# Fitting a helical minibinder to Entamoeba Dc3

A tyrosine near the end of the chain is the only aromatic residue, apart from one histidine, in this site on the putative Dc3 protein of Entamoeba. The site also holds both aliphatic and acidic side chains.

The target sequence: MNNTQVEFIFNLLDKDKSGYLDRDEFCEGLIEFYHITDDKKESYREIFNDIFLLADGKGLFNSRDNKITLREFKNICSLLPTETKQTDVIVGTVAFKLVDSNNSGKVNKKELITFLKKTGIHLKKGEVDVLMDSIDEDGDGKISLQEFMLLYDL

The starting binder, 79 residues long: RKKRKKSMRAFYRAFFKILRILRRAGDDDDDPDEAIAKIIEEAEKKLKDEDDEMARRLVAFFKARVRERRRERRRRRRR

Here is the predicted structure of the unmutated complex.
């Protein structure tokens, strides 16, 4: 996807022409854009919301603005897979890449903690260990893309 | 092994649904507690069929989280 296509989509979602996307414009606009069926809307709303929070350039869930600029939107689009057409894989991969900050191909415990913090989920130390143990099917202490996508009912 | 893997998916999803509900809830809002109770009830029904230690830990975590939220809300109302 080139910059012209990205800017076109951004302007389509930015219905009030504010120059940025709030959470509702991002989530509901993408639900409409991808033609998400009613039975899957809540599941996609969840992952779009997490992508919104992860992509926020302030990185600390800045409740003051709660807005994505065109620059942040371009960063999200740069993570799109080039070859797949399946919507769940596209959206899941973007979310995963935003969490996998080291580009290691897997999410470690530190990245999981950061993900939870950025998405507003506050766990105690022992609770993070329970979460990691429950998701990590391979027992290697890391979460694969396939395991990460199990967190979302897409 | 695959049977455990499939049953655990429902518990992962229930876990994240509860966390997202708690994230969205205001400190004074009681409505999320009913939604969470329904998720816990469904998870407990599955727990009877699966008898899995990790599933028991997740359900116990769900319940502890709700109790902590209620405790914090009572403290703030007394101030």
């Amino acid at each position: 996807m080139n910059n012209t296509q990205v800017e076109f989509i951004f302007n389509l979602l930015d219905k009030d022409k504010s120059g940025y996307l709030d959470r509702d414009e991002f989530c509901e606009g993408l639900i409409e854009f991808y033609h998400i069926t009613d039975d899957k809307k809540e599941s996609y709303r969840e992952i779009f919301n997490d992508i919104f929070l992860l992509a926020d350039g302030k990185g600390l869930f800045n409740s003051r603005d709660n807005k994505i600029t065109l620059r942040e939107f371009k960063n999200i689009c740069s993570l799109l897979p080039t070859e797949t057409k399946q919507t769940d894989v596209i959206v899941g991969t973007v979310a995963f890449k935003l969490v996998d900050s080291n580009n290691s191909g897997k999410v470690n415990k530190k990245e999981l903690i950061t993900f939870l913090k950025k998405t507003g989920i506050h766990l105690k130390k022992g609770e993070v260990d329970v979460l990691m143990d429950s998701i990590d099917e391979d027992g290697d202490g890391k979460i694969s893309l396939q395991e990460f996508m199990l967190l979302y009912d897409l | 092994r695959k049977k455990r893997k499939k049953s655990m998916r429902a518990f992962y999803r229930a876990f994240f649904k509860i966390l997202r509900i708690l994230r969205r809830a205001g400190d004074d809002d009681d409505d999320p507690d009913e939604a969470i109770a329904k998720i816990i009830e469904e998870a407990e029904k599955k727990l009877k069929d699966e008898d899995d230690e990790m599933a028991r830990r997740l359900v116990a975590f769900f319940k502890a989280r709700v109790r902590e939220r209620r405790r914090e809300r009572r403290r703030r109302r007394r101030r």

Every structure and binding outcome described here comes from computation, and none has been measured. Each design makes its swaps in the binder and is compared with the current lead, the best design so far. The first lead is the starting binder, which the model cannot place reliably on the target.

## Binder helices 1 and 3

Swapping methionine 54 to leucine, in helix 3, is computed to be unfavorable. Neither version has a dependable placement, so contacts cannot explain the result.

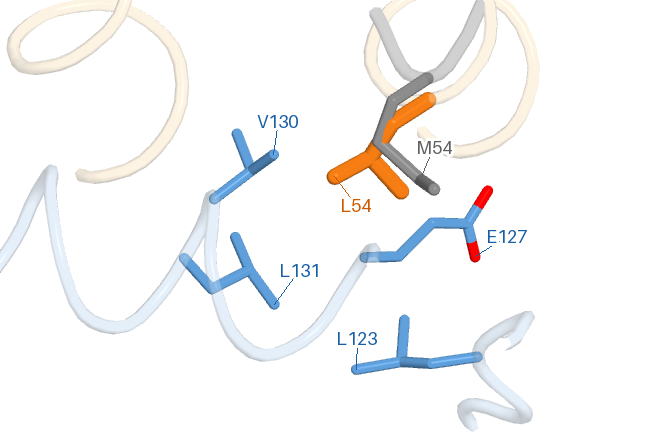
Methionine 54 to leucine, with the old binder overlaid on the new pose, the old side chain gray, the new one orange, and target Leu123, Glu127, Val130 and Leu131 blue. Throughout, dashed lines are the polar contacts of just the one model drawn; the discussion ignores those that don't recur across predictions.

A design combining arginine 9 to isoleucine, arginine 23 to threonine and phenylalanine 61 to asparagine is less likely to bind, by the model. It removes two positive charges from helix 1 and a ring from helix 3, but the pose remains uncertain and no single swap can be blamed.

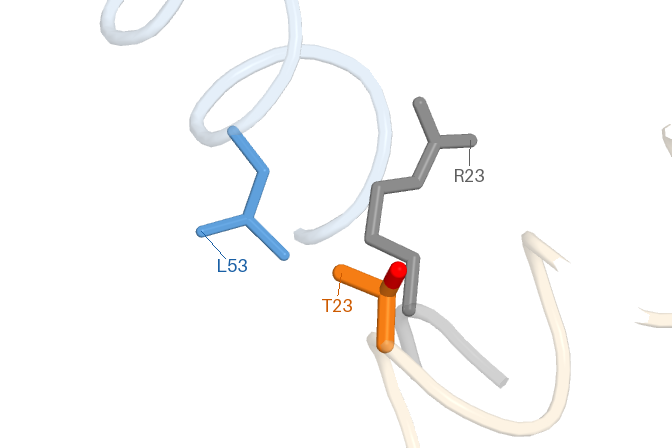
Arginine 23 to threonine, binders overlaid, with target Leu53.

Phenylalanine 61 to lysine is disfavored by the calculation. This position may prefer a nonpolar side chain, though there are no trustworthy contacts to check.

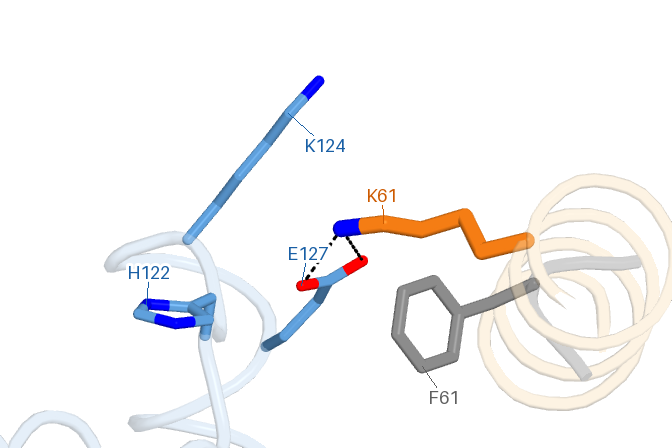
Phenylalanine 61 to lysine, binders overlaid, with target His122, Lys124 and Glu127.

Phenylalanine 16 to leucine, in helix 1, leaves predicted affinity about level. One hydrophobic residue replaces another without settling the pose, and the swap is dropped.

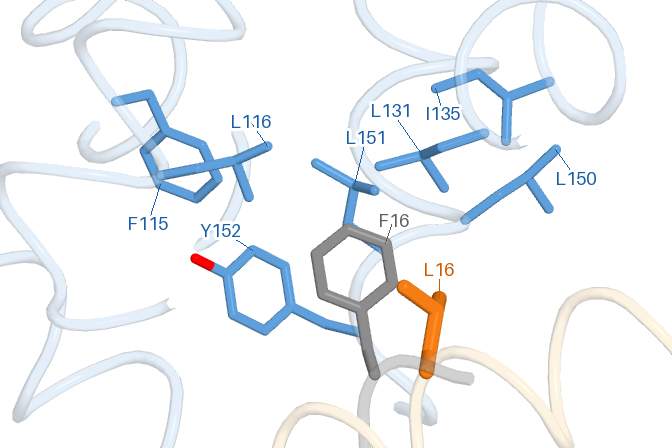
Phenylalanine 16 to leucine, with target Leu116, Leu131 and Leu151.

With arginine 23 to threonine alone, predicted affinity falls. Losing a positive charge may weaken attraction to this acidic target, but the placement is still unresolved. The starting binder remains the current lead.

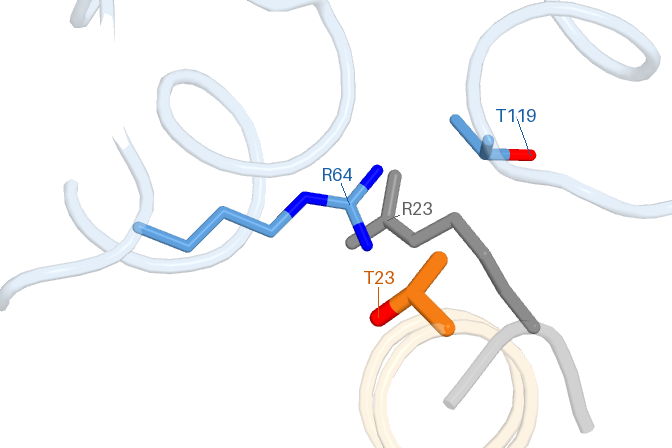
Arginine 23 to threonine, binders overlaid, with target Arg64 and Thr119.

Tyrosine 12 to valine, in helix 1, is computed to be favorable. The binder now takes a well-defined position, with its Val12 against target Ser134 and Ile135. A small, branched side chain plausibly fits where the bulky ring cannot. This design becomes the current lead.

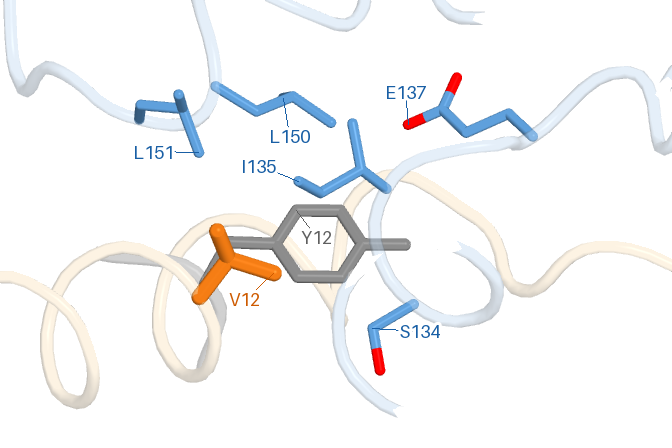
Tyrosine 12 to valine, with target Ser134, Ile135 and Leu150.

## Around target Val130 and Leu151

Leucine 58 to lysine, in helix 3, is strongly disfavored by the calculation. Binder Leu58 only grazes target Val130 and Ser134, yet with lysine the defined pose disappears. A charge may be poorly tolerated beside the valine, or the leucine may help hold the binder's helices together.

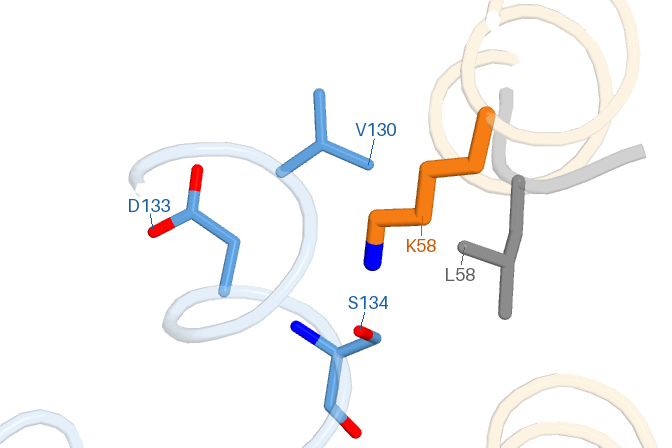
Leucine 58 to lysine, with target Val130, Asp133 and Ser134.

When arginine 20 to phenylalanine is paired with methionine 54 to glutamate, predicted affinity falls steeply. In the current lead, binder Arg20 forms salt bridges with target Glu46 and Asp50, lies against Tyr152 and hydrogen-bonds to the Leu151 backbone. Binder Met54 touches target Asp133 and Ser134. The new design has no reliable placement. Phenylalanine cannot make those polar bonds, and glutamate may repel Asp133, so either swap could be responsible.

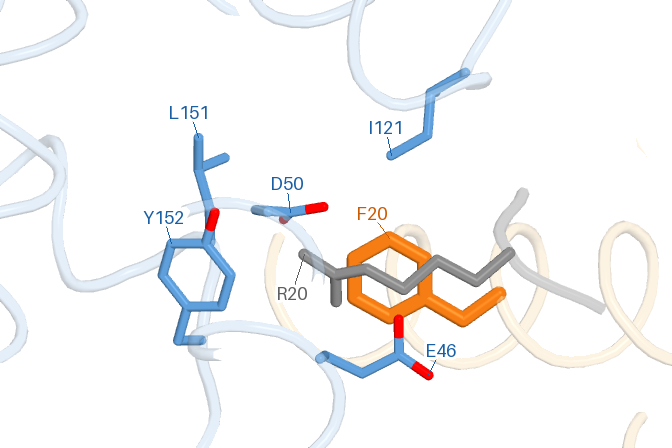
Arginine 20 to phenylalanine, with target Glu46, Asp50 and Tyr152.

A design carrying phenylalanine 16 to methionine, phenylalanine 62 to isoleucine and arginine 65 to histidine is more likely to bind, by the model. Binder Phe16 touches target Leu116, Ile121, Leu131 and Leu151, whereas Met16 keeps only Leu151. On helix 3, position 65 trades a hydrogen bond to the backbone of target His122 for one to Glu127, and position 62 has no lasting target contact either way. Flexible methionine may ease the fit, but its share of the gain is unknown. All three swaps carry forward.

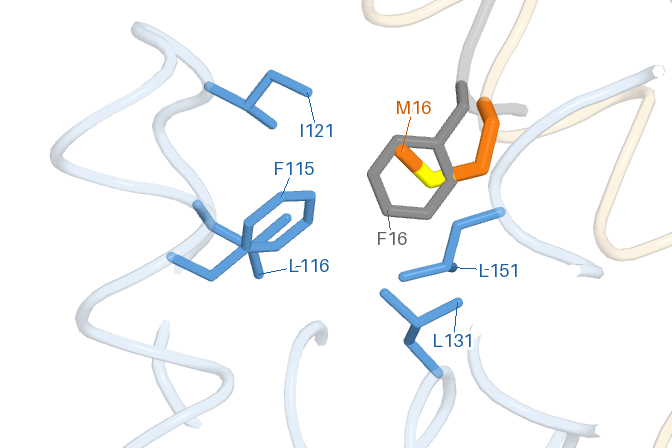
Phenylalanine 16 to methionine, with target Leu116, Ile121, Leu131 and Leu151.

Methionine 54 to leucine, made in this background, is favored by the calculation and joins the current lead. Leucine keeps the contact with target Asp133 and loses Ser134, which hardly explains the gain. The same swap is disfavored in the starting binder, so its value appears to depend on the surrounding sequence.

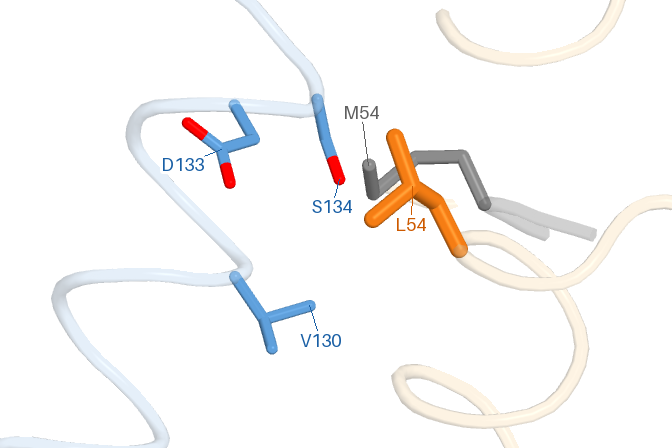
Methionine 54 to leucine, with target Val130, Asp133 and Ser134.

With methionine 16 to phenylalanine and phenylalanine 61 to tyrosine, the modelled interface deteriorates. Binder Phe16 regains its wider hydrophobic contacts, and Tyr61 meets target Glu127 and Val130 as phenylalanine does. Binder Arg9 gains a salt bridge to target Glu137, while binder Lys5 loses Glu137 and binder Val12 loses target Leu150. The restored ring may nudge helix 1, or the added hydroxyl may be costly. Touching more residues does not guarantee a better design.

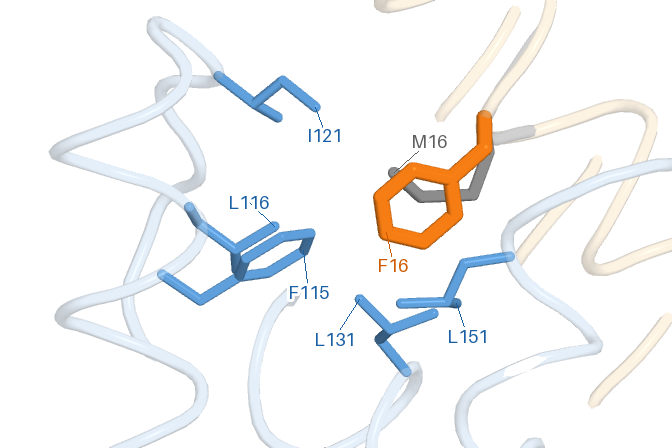
Methionine 16 to phenylalanine, with target Leu116, Ile121, Leu131 and Leu151.

With serine 7 to leucine and phenylalanine 61 to isoleucine, the modelled interface improves. Binder Ile61 retains target Glu127 and Val130, and position 7, in helix 1, makes no persistent target contact before or after. Binder Arg9 gains the salt bridge to target Glu137, while binder His65 loses its packing against Glu127. Isoleucine may fit more neatly, or leucine may stabilize the helix. Both swaps are kept.

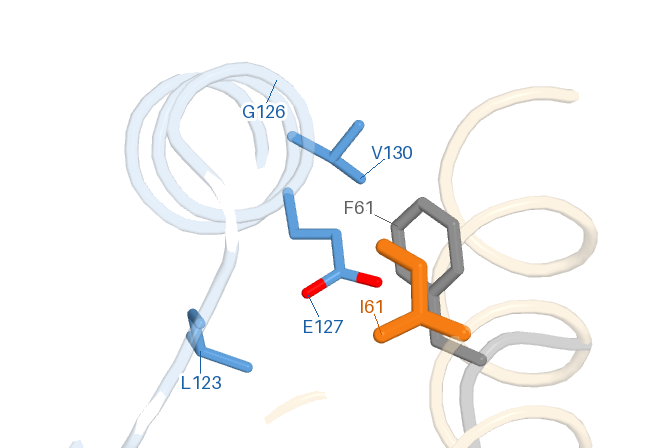
Phenylalanine 61 to isoleucine, with target Leu123, Glu127 and Val130.

## Helix 2 and the contact helices beside it

Lysine 38 to glutamate, in helix 2, is computed to be roughly neutral. Neither residue engages the target, which may be why reversing the charge matters so little. The current lead stays.

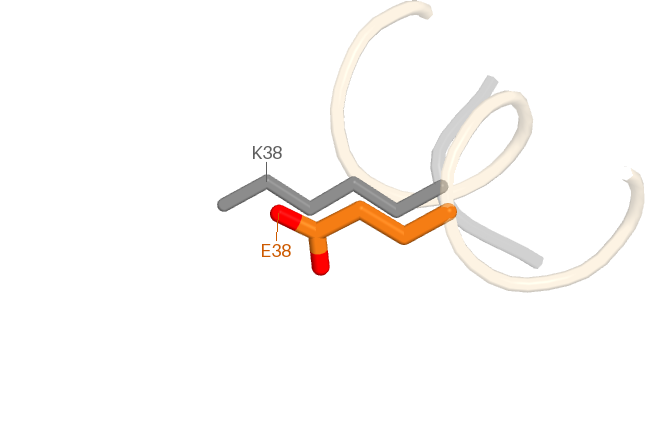
Lysine 38 to glutamate, with no target residue near enough to draw.

Isoleucine 40 to leucine makes the design far less likely to bind, by the model. Neither side chain holds a target contact, yet the pose moves. Binder Val12 loses target Ser134, and binder Arg23 and Arg24 lose their salt bridges to target Glu46. The altered branching may disturb internal packing that positions helix 1.

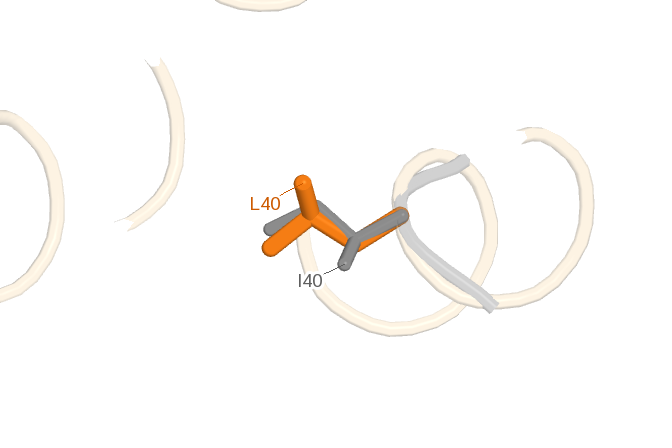
Isoleucine 40 to leucine, binders overlaid, with no target residue near enough to draw.

Valine 12 to leucine together with histidine 65 to tyrosine is computed to be highly unfavorable. Binder Leu12 keeps target Ile135 and Leu150 but loses Ser134. Binder Tyr65 rests against target Leu123 and Glu127, and its hydrogen bond goes to the His122 backbone instead of Glu127. Binder Met8 and Phe11 gain contacts, while binder Phe15, Leu54 and Arg57 lose target Leu131, Asp133 and Val130, respectively. One or both larger side chains seem to reseat the helices.

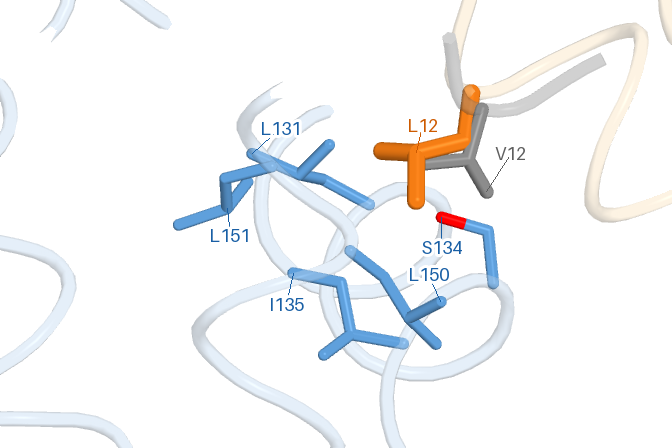
Valine 12 to leucine, with target Ser134, Ile135 and Leu150.

Lysine 45 to glutamate with leucine 47 to valine is disfavored by the calculation. These helix 2 positions lack stable target contacts in both designs, so the interface offers no direct explanation.

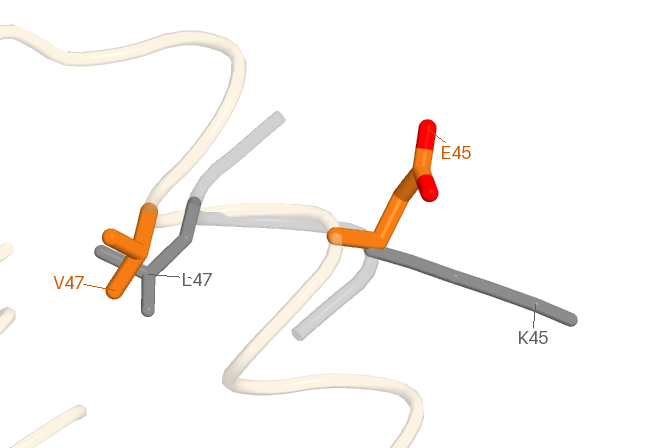
Lysine 45 to glutamate and leucine 47 to valine, with no target residue near enough to draw.

For leucine 19 to threonine, leucine 54 to glycine and isoleucine 61 to threonine together, predicted affinity falls sharply. On helix 1, Thr19 keeps target Ile121 but loses Leu123. Binder Gly54 loses target Asp133, while Thr61 still reaches target Glu127 and Val130. A new salt bridge from binder Glu68 to target Lys124 does not compensate. Reduced hydrophobic surface and glycine's tendency to loosen helices are both plausible causes.

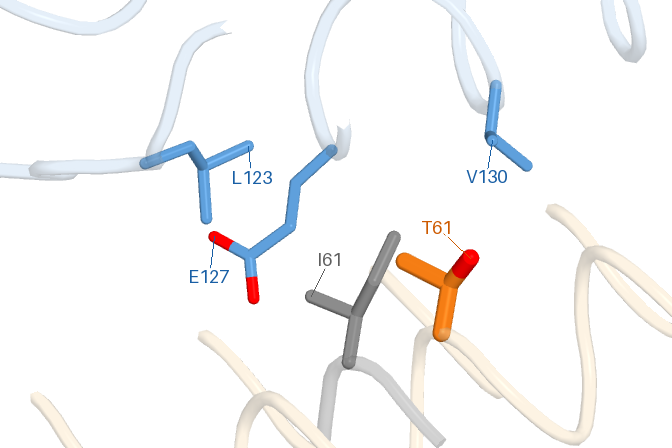
Isoleucine 61 to threonine, with target Leu123, Glu127 and Val130.

## The whole interface

The best design carries serine 7 to leucine, tyrosine 12 to valine, phenylalanine 16 to methionine, methionine 54 to leucine, phenylalanine 61 to isoleucine, phenylalanine 62 to isoleucine and arginine 65 to histidine. The model places it confidently and finds it far more likely to bind than the starting binder.

Its sequence: RKKRKKLMRAFVRAFMKILRILRRAGDDDDDPDEAIAKIIEEAEKKLKDEDDELARRLVAIIKAHVRERRRERRRRRRR

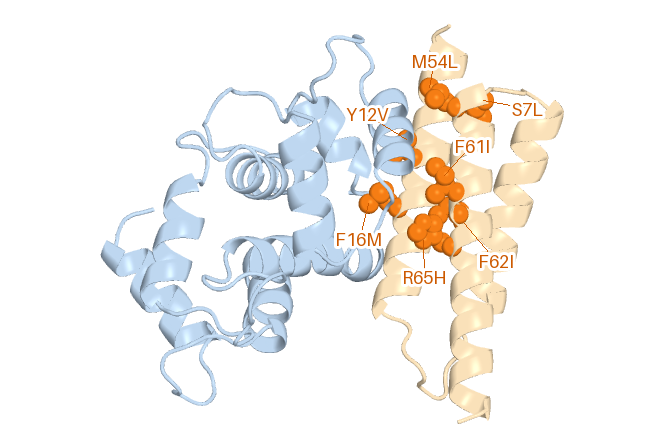
The final complex, with the target pale blue, the binder pale orange, and side chains that differ from the start as orange spheres.

The predictions favor a helix 1 with a hydrophobic stretch followed by a basic one. Compact valine suits binder position 12, against target Ser134, Ile135 and Leu150. Binder Phe15, Met16 and Leu19 cover the target's nonpolar patch of Ile121, Leu123, Leu131 and Leu151. Binder Arg20, Arg23 and Arg24 meet the acidic cluster of target Glu42, Glu46 and Asp50, with Arg20 also lying against target Tyr152. Farther back along the helix, binder Arg9 pairs with target Glu137.

On helix 3, the predictions favor aliphatic residues at 54, 58 and 61 along target Asp133, Val130 and Glu127, with binder His65 hydrogen-bonding to Glu127. Support for Met16, Ile61 and His65 comes only from combined swaps.

The calculations argue against tyrosine at binder position 12, lysine at 58 or 61, and removing Arg23. Combined swaps also caution against losing Arg20 or the nonpolar side chains at 19 and 54. Away from the target, the predictions favor keeping binder Ile40, where even leucine displaces the modelled pose.